Substitutions in a minibinder against Vibrio cytochrome c

The target was cytochrome c from Vibrio, with the sequence: MRKLIITLLLPVSLTSMAAGFESDIKARQDAFSGIKDNVEMVGEMLESGKFDWAKLETYGSALTQHASVLENHFPEGSQAGSDAKAAIWKNYDKFSMGLEKLNTGFNTFYTAAKAQDQAALVAGFKDATGTCKACHRKFRAK

The starting design was a 90-residue minibinder: SPEDERLRLFENMVSNSQRKMARIQRMMQEEEPKVEWVLRSFNKLQKDLARLEELYRDSEDEEVQRIAREVRRRIEELRRAVREFVRENR

Predicted structure:
Amino acid sequence: MRKLIITLLLPVSLTSMAAGFESDIKARQDAFSGIKDNVEMVGEMLESGKFDWAKLETYGSALTQHASVLENHFPEGSQAGSDAKAAIWKNYDKFSMGLEKLNTGFNTFYTAAKAQDQAALVAGFKDATGTCKACHRKFRAK
Amino acid sequence: SPEDERLRLFENMVSNSQRKMARIQRMMQEEEPKVEWVLRSFNKLQKDLARLEELYRDSEDEEVQRIAREVRRRIEELRRAVREFVRENR
């Protein structure tokens, strides 16, 4: 039986937090919209077979930025007035891991765009978009 | 205000770091732990800390500075636990 006192997590809290969640809801909605738009542009470029590496790098930068915003804008209590399912907060470990997988896929894409590595680019994009579909099924209402 | 939004972002980042640390601890204690996922999660947490420190390095709020140092200290403790976990589980 492994007993290890890992006291790594003292609650660290700014007890004077404001209760308003409007800015969190707007931030994550904008980030999702930004991801959708950039994913569509990448998909169109991949389908065309004509790779504009400067544009792909720009899309990759935007995608990683949006994914980072998502990670920080789902505080407990922020479901009201949004499309988010309560399942997000009931299963936050799984949701958070999904956001990390998304971020990893977009970073792989972005790194591949900078290196002009087509095989890695396509692989990173497929990993990220597969994560999008899985998260939508589990955590978005309708 | 911009300062209120900056403080709220700090609070969110700290709270998320705490949740991720707890999740990594739980993952290491699972019956069949997934070493690769523990490592990926911890590497991401280290990047999160670097971003937190970059955004708030010059904050004049002493409480923000104290909390950021405590988050770093806890992540460094977790790093040692993760290293032992990897050694035990290859």

All structures and binding outcomes here are computational predictions, not laboratory measurements.

Candidate 1 combined Asn16Gln in the binder's first helix with Arg74Met in its third, and ranked lower than the starting design. Neither design could be placed reliably on the target, so no contact explained the difference.

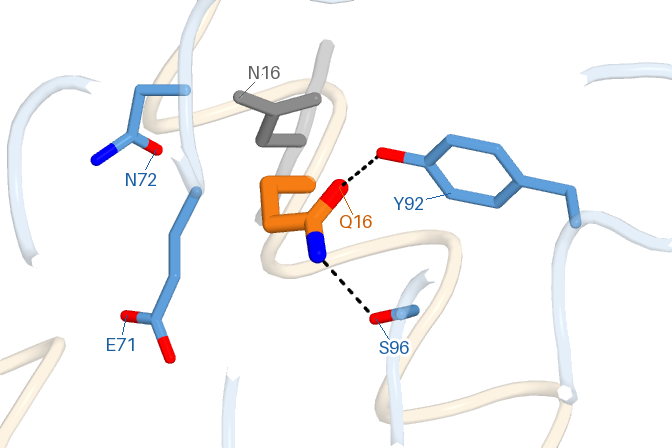
Asn16Gln is shown near target Glu71, Asn72, Tyr92 and Ser96, with the old side chain gray, the new one orange and target residues blue. Dashes in these pictures mark polar contacts in a single prediction; a bond that most other predictions lack is treated as absent in the text.

Candidate 2, with Asn12Arg in helix 1 and Arg51Gln in helix 2, scored below the start. The pair in effect moved a positive charge between helices, and the binder's position stayed uncertain.

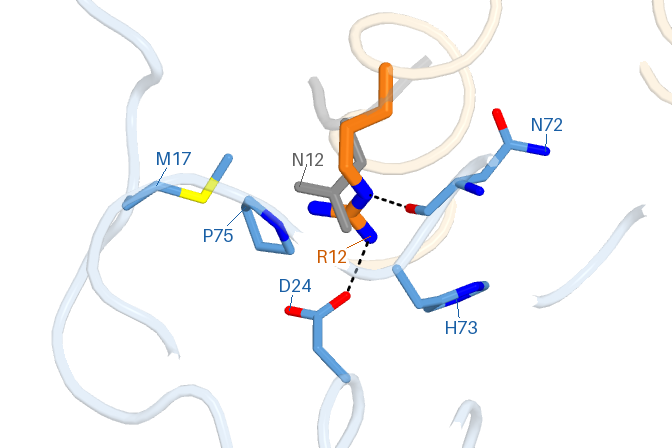
Asn12Arg is shown with target Asp24, Asn72, His73 and Pro75.

With Arg8Ala and Asn12Arg in candidate 3, computed binding went down. An arginine had moved about one turn along helix 1, without yielding a dependable model of the complex.

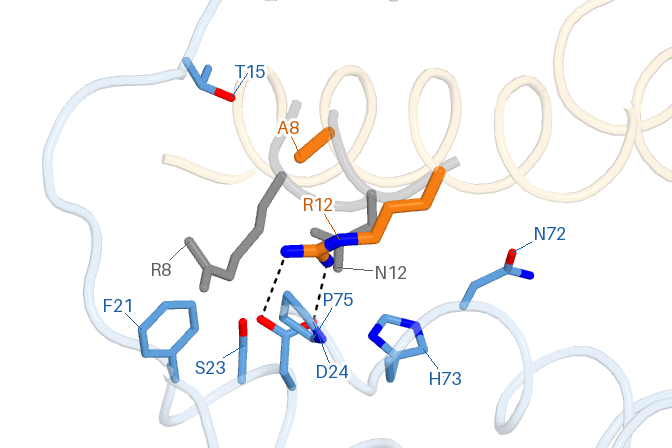
Arg8Ala and Asn12Arg appear beside target Ser23, Asp24, Asn72 and Pro75.

Candidate 4 carried Arg19Ile and Met27Arg, both in helix 1, and was predicted to bind more weakly than the start. Charged and nonpolar character traded places, but there was no reliable interface from which to infer a cause.

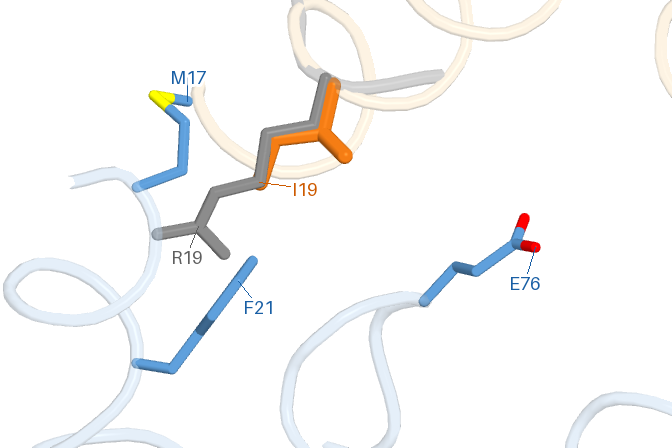
Arg19Ile is shown near target Met17, Phe21 and Glu76, with the old binder overlaid on the new pose.

In candidate 5, Asn12Arg together with Glu77Ile in helix 3 was predicted to be deleterious. Both substitutions made the binder's net charge more positive, and its placement remained unresolved.

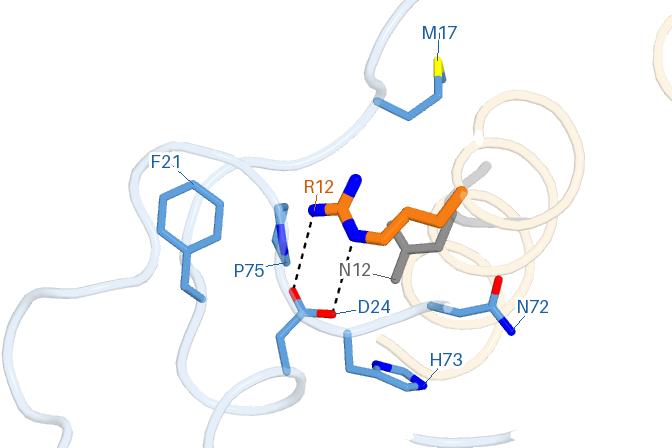
Asn12Arg is drawn with target Phe21, Asp24, Asn72 and Pro75.

Arg8Met and Met13Leu, in helix 1 of candidate 6, ranked lower than the start. They removed a charge and introduced a branched nonpolar side chain, again leaving no trustworthy contacts to compare.

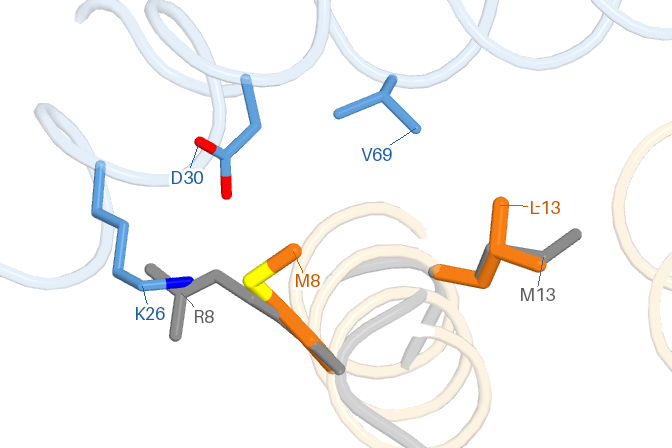
Arg8Met and Met13Leu appear near target Lys26, Asp30 and Val69, with the old binder overlaid on the new pose.

Candidate 7 introduced Leu7Tyr and Gln25Met into helix 1 and ranked about level with the start. Binder Met25 rested against target Ile5, in the hydrophobic N-terminal stretch, while binder Tyr7 found no consistent partner. This nonpolar contact came with no clear advantage, and the starting design remained the running best.

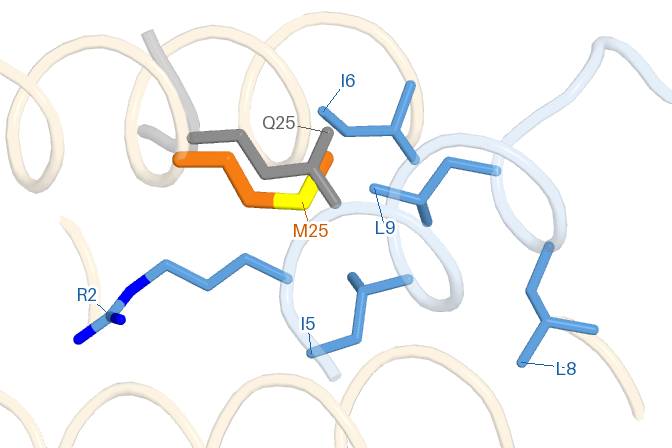
Gln25Met is shown with target Arg2, Ile5, Ile6, Leu8 and Leu9.

Candidate 8 paired Val14Met with Arg23Asp in helix 1 and scored below the start. One side chain grew and the other reversed its charge, but the binding geometry was too uncertain to say which mattered.

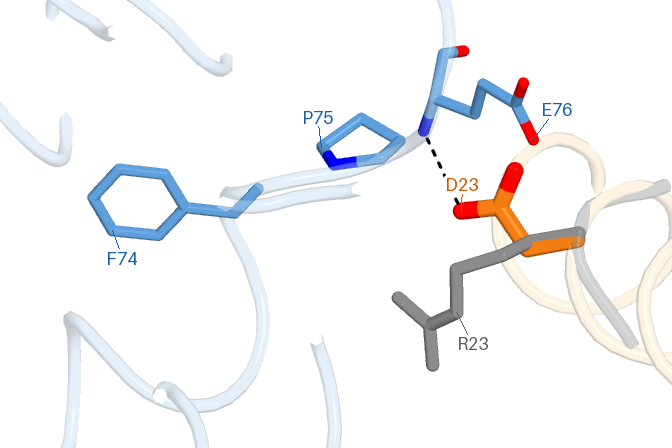
Arg23Asp appears near target Phe74, Pro75 and Glu76, with the old binder overlaid on the new pose.

Candidate 9, with Arg40Met and Lys47Gln in helix 2, was predicted to bind far more tightly than the start. The binder now took a defined position, with its Met40 lying against target Met97 and Lys101; its Gln47 made no lasting contact. Methionine can pack against another methionine and the hydrocarbon part of a lysine, whereas the original arginine may have been repelled by target Lys101. The substitutions were not tested separately, however, and both were carried into the new running best.

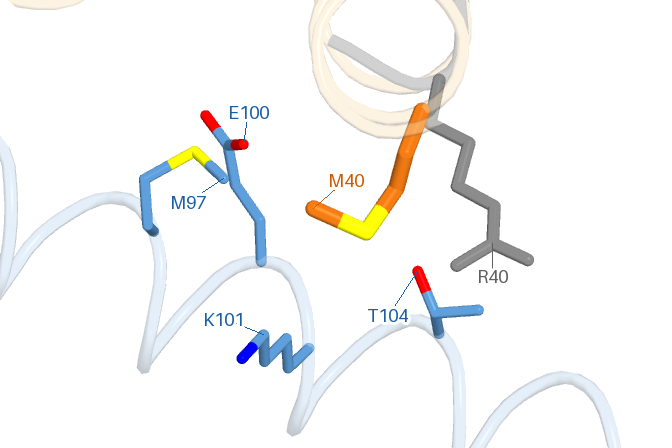
Arg40Met is shown with target Met97, Glu100, Lys101 and Thr104.

Asn16Phe and Met27Phe, in helix 1 of candidate 10, sent computed binding sharply down from candidate 9. Binder Asn16 had hydrogen-bonded to target Tyr92, and binder Met27 had lain against target Met97. After the change, the complex could no longer be modelled with confidence. Phenylalanine is bulkier than asparagine and cannot replace its hydrogen bond, which suggested a cause at position 16 without excluding one at position 27.

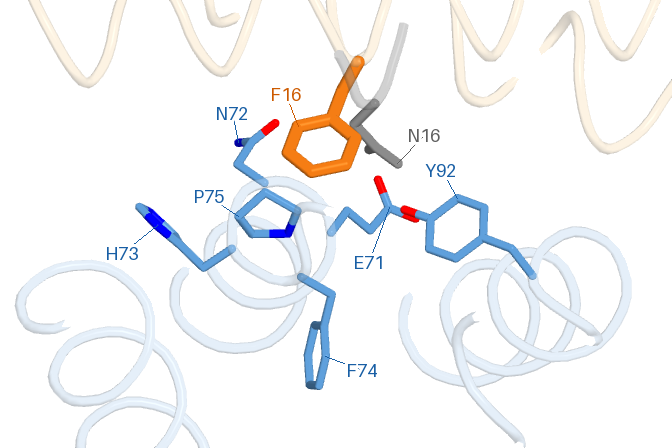
Asn16Phe is drawn with target Glu71, Asn72, Pro75 and Tyr92.

Candidate 11 applied Asn12Arg and Glu77Ile to the running best, where the pair was predicted to be neutral. Binder Asn12 had hydrogen-bonded to target Asp24 and the backbone of target Asn72. Arginine instead formed a salt bridge with that aspartate and packed against it and target Asn72 and Pro75, while binder Met13 lost its packing with target Asn72. In helix 3, binder Glu77 had grazed target Ile6, and isoleucine made no stable contact. Gains and losses may have cancelled, and neither substitution was kept.

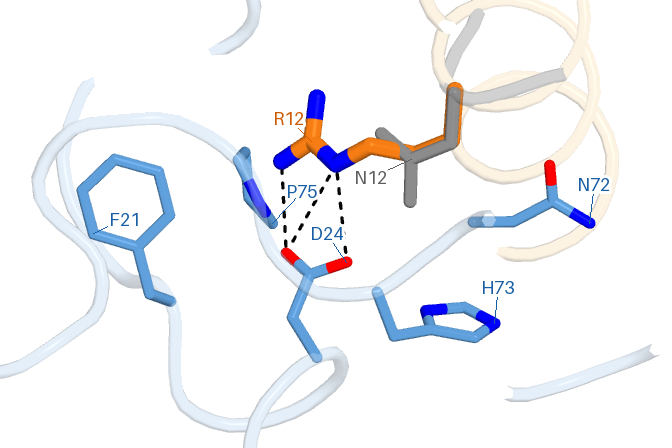
Asn12Arg appears among target Phe21, Asp24, Asn72, His73 and Pro75.

Candidate 12 combined Arg51Met in helix 2 with Asp61Asn in a loop, and ranked far higher than candidate 9. Binder Arg51 had lacked a steady partner, and methionine only brushed target Ser68, Val69 and Asn72. Binder position 61 made no persistent contact in either form.

The binder nevertheless shifted, changing the contacts along helix 2. Its Met40 exchanged target Met97 for Glu100, its Lys44 gave up a salt bridge with target Glu71 for a hydrogen bond to the backbone of target Ser68, and its Gln47 gained a hydrogen bond to target Asn103. Removing a long, charged side chain may have let the helix settle more favorably, although the loop substitution could also have contributed. Removing that charge had not sufficed in candidate 2, which had polar Gln51 in a different background. Candidate 12 became the running best.

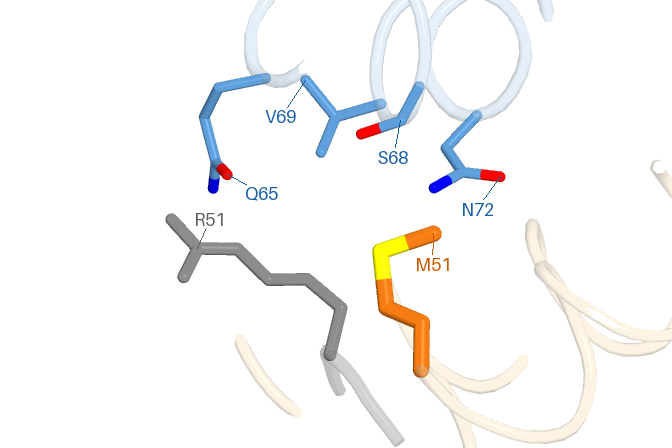
Arg51Met is shown with target Gln65, Ser68, Val69 and Asn72.

Leu7Phe in helix 1 and Met40Gln in helix 2 gave candidate 13, which scored far below the running best. Binder Leu7 had lightly touched target Leu9, and binder Met40 had packed against target Glu100 and Lys101; neither replacement held a contact. As the binder moved, its Lys44 returned from target Ser68 to Glu71, its Gln47 lost target Asn103, and its Asn12 left target Pro75. Glutamine resembles methionine in length but is polar, so this result and candidate 9 both suggested a preference for nonpolar packing at position 40. A cost from Leu7Phe remained possible.

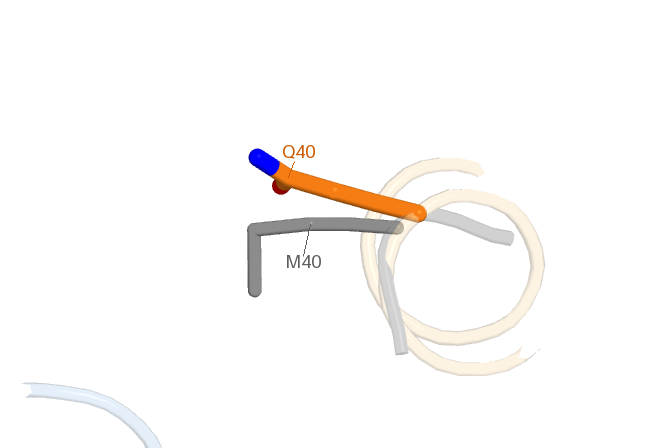
Met40Gln is shown with the old binder overlaid on the new pose, with no target residue near enough to draw.

Candidate 14, bearing Glu11Met and Lys20Arg in helix 1, was predicted to bind more tightly than candidate 12. Binder Lys20 had formed salt bridges with target Glu71 and Glu100 and packed against the latter. Arginine kept the salt bridges and, in place of the packing, hydrogen-bonded to target Ser96. Its broad guanidinium group can donate hydrogen bonds in several directions, which plausibly suited this acidic, polar patch.

Binder Glu11 had rested against target Leu9, whereas methionine there had no regular partner. With a shift in pose, binder Asn16 gained packing against target Glu71, binder Lys44 lost packing against target Asn103, and binder Asp48 no longer sat near the like charge of target Glu71. Relief of that repulsion may also have helped, and the gain could not be assigned to either substitution alone. Both passed into the new running best.

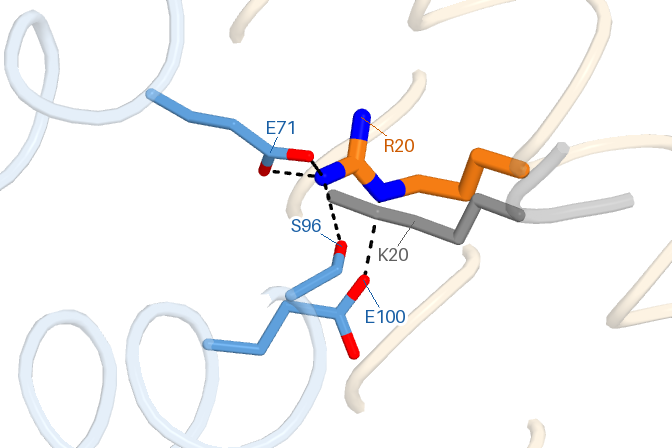
Lys20Arg is drawn with target Glu71, Ser96 and Glu100.

In candidate 15, Arg23Asn in helix 1 and Arg74Glu in helix 3 were together predicted to be strongly deleterious. Binder Arg23 had formed salt bridges with target Asp93 and Glu100, hydrogen-bonded to target Ser96, and packed against target Asp93 and Met97. Binder Arg74 had no steady role at the interface. The variant lacked a reliable pose, probably because a short, neutral asparagine could not span the acidic residues, though the charge reversal at position 74 may have added to the loss.

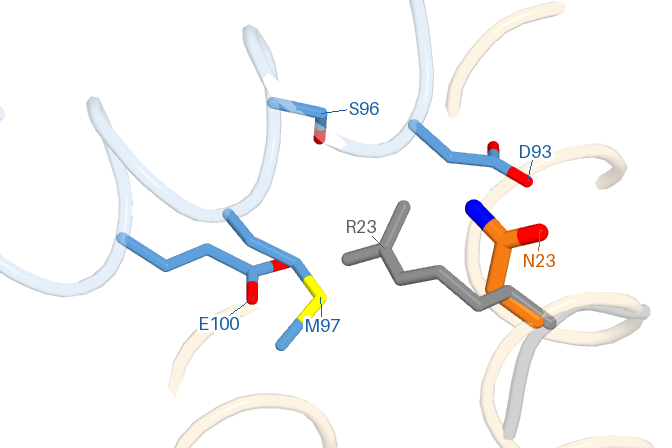
Arg23Asn appears with target Asp93, Ser96, Met97 and Glu100, with the variant overlaid on the earlier design's pose.

Candidate 16 carried Met27Tyr in helix 1 and Ile67Trp in helix 3, and computed binding was essentially unchanged from candidate 14. In a shifted pose, binder Tyr27 packed against target Met97, which methionine had only skimmed. Binder Trp67 reached target Leu4 and Leu9, where isoleucine had made no sustained contact. The added aromatic packing brought no evident benefit, and neither substitution was retained.

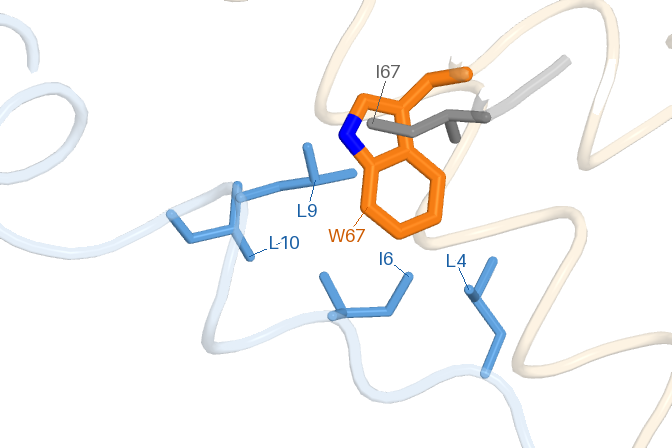
Ile67Trp is shown with target Leu4, Ile6, Leu9 and Leu10.

Candidate 14 was the best design overall, ranking far higher than the start and having a confidently predicted interface. It carried Glu11Met, Lys20Arg, Arg40Met, Lys47Gln, Arg51Met and Asp61Asn.

Its sequence was: SPEDERLRLFMNMVSNSQRRMARIQRMMQEEEPKVEWVLMSFNKLQQDLAMLEELYRDSENEEVQRIAREVRRRIEELRRAVREFVRENR

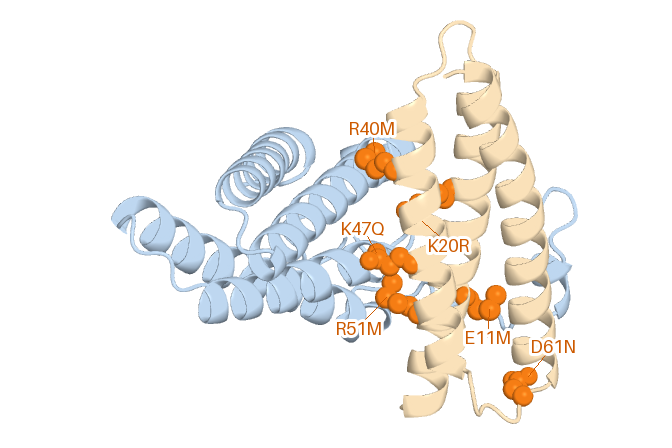
The final complex is shown with the target pale blue, the binder pale orange and side chains that differ from the start as orange spheres.

Overall, the predictions favored a binder that met a largely helical face of the target with its first two helices. On helix 1 they favored long, positive side chains opposite acidic ones: binder Arg20 with target Glu71 and Glu100, and binder Arg23 with target Asp93 and Glu100, both also bonding to target Ser96. Binder Arg8 and Arg26 extended this pattern to target Asp24 and Asp93, respectively. Compact amides, binder Asn12 and Asn16, bonded to the target backbone at Asn72 and Glu71, although arginine appeared tolerable at position 12 once the interface was established. Binder Leu9 and Met13 packed against target Asn72, and binder Arg19 against target Tyr92.

On helix 2, the predictions favored flexible, nonpolar methionine at position 40, against target Glu100 and Lys101, and at position 51, against target Ser68. Binder Trp37 lay against target Met97, while the polar binder residues Ser41, Lys44 and Gln47 hydrogen-bonded to target Glu100, the Ser68 backbone and Asn103, respectively.

Because substitutions came in pairs, preferences at single positions remained inferences. With that limit, the predictions argued against a polar or charged residue at binder position 40, a larger side chain at 16, and a short neutral or acidic one at 23. They showed no clear reward for extra hydrophobic contact with the target's N-terminal stretch.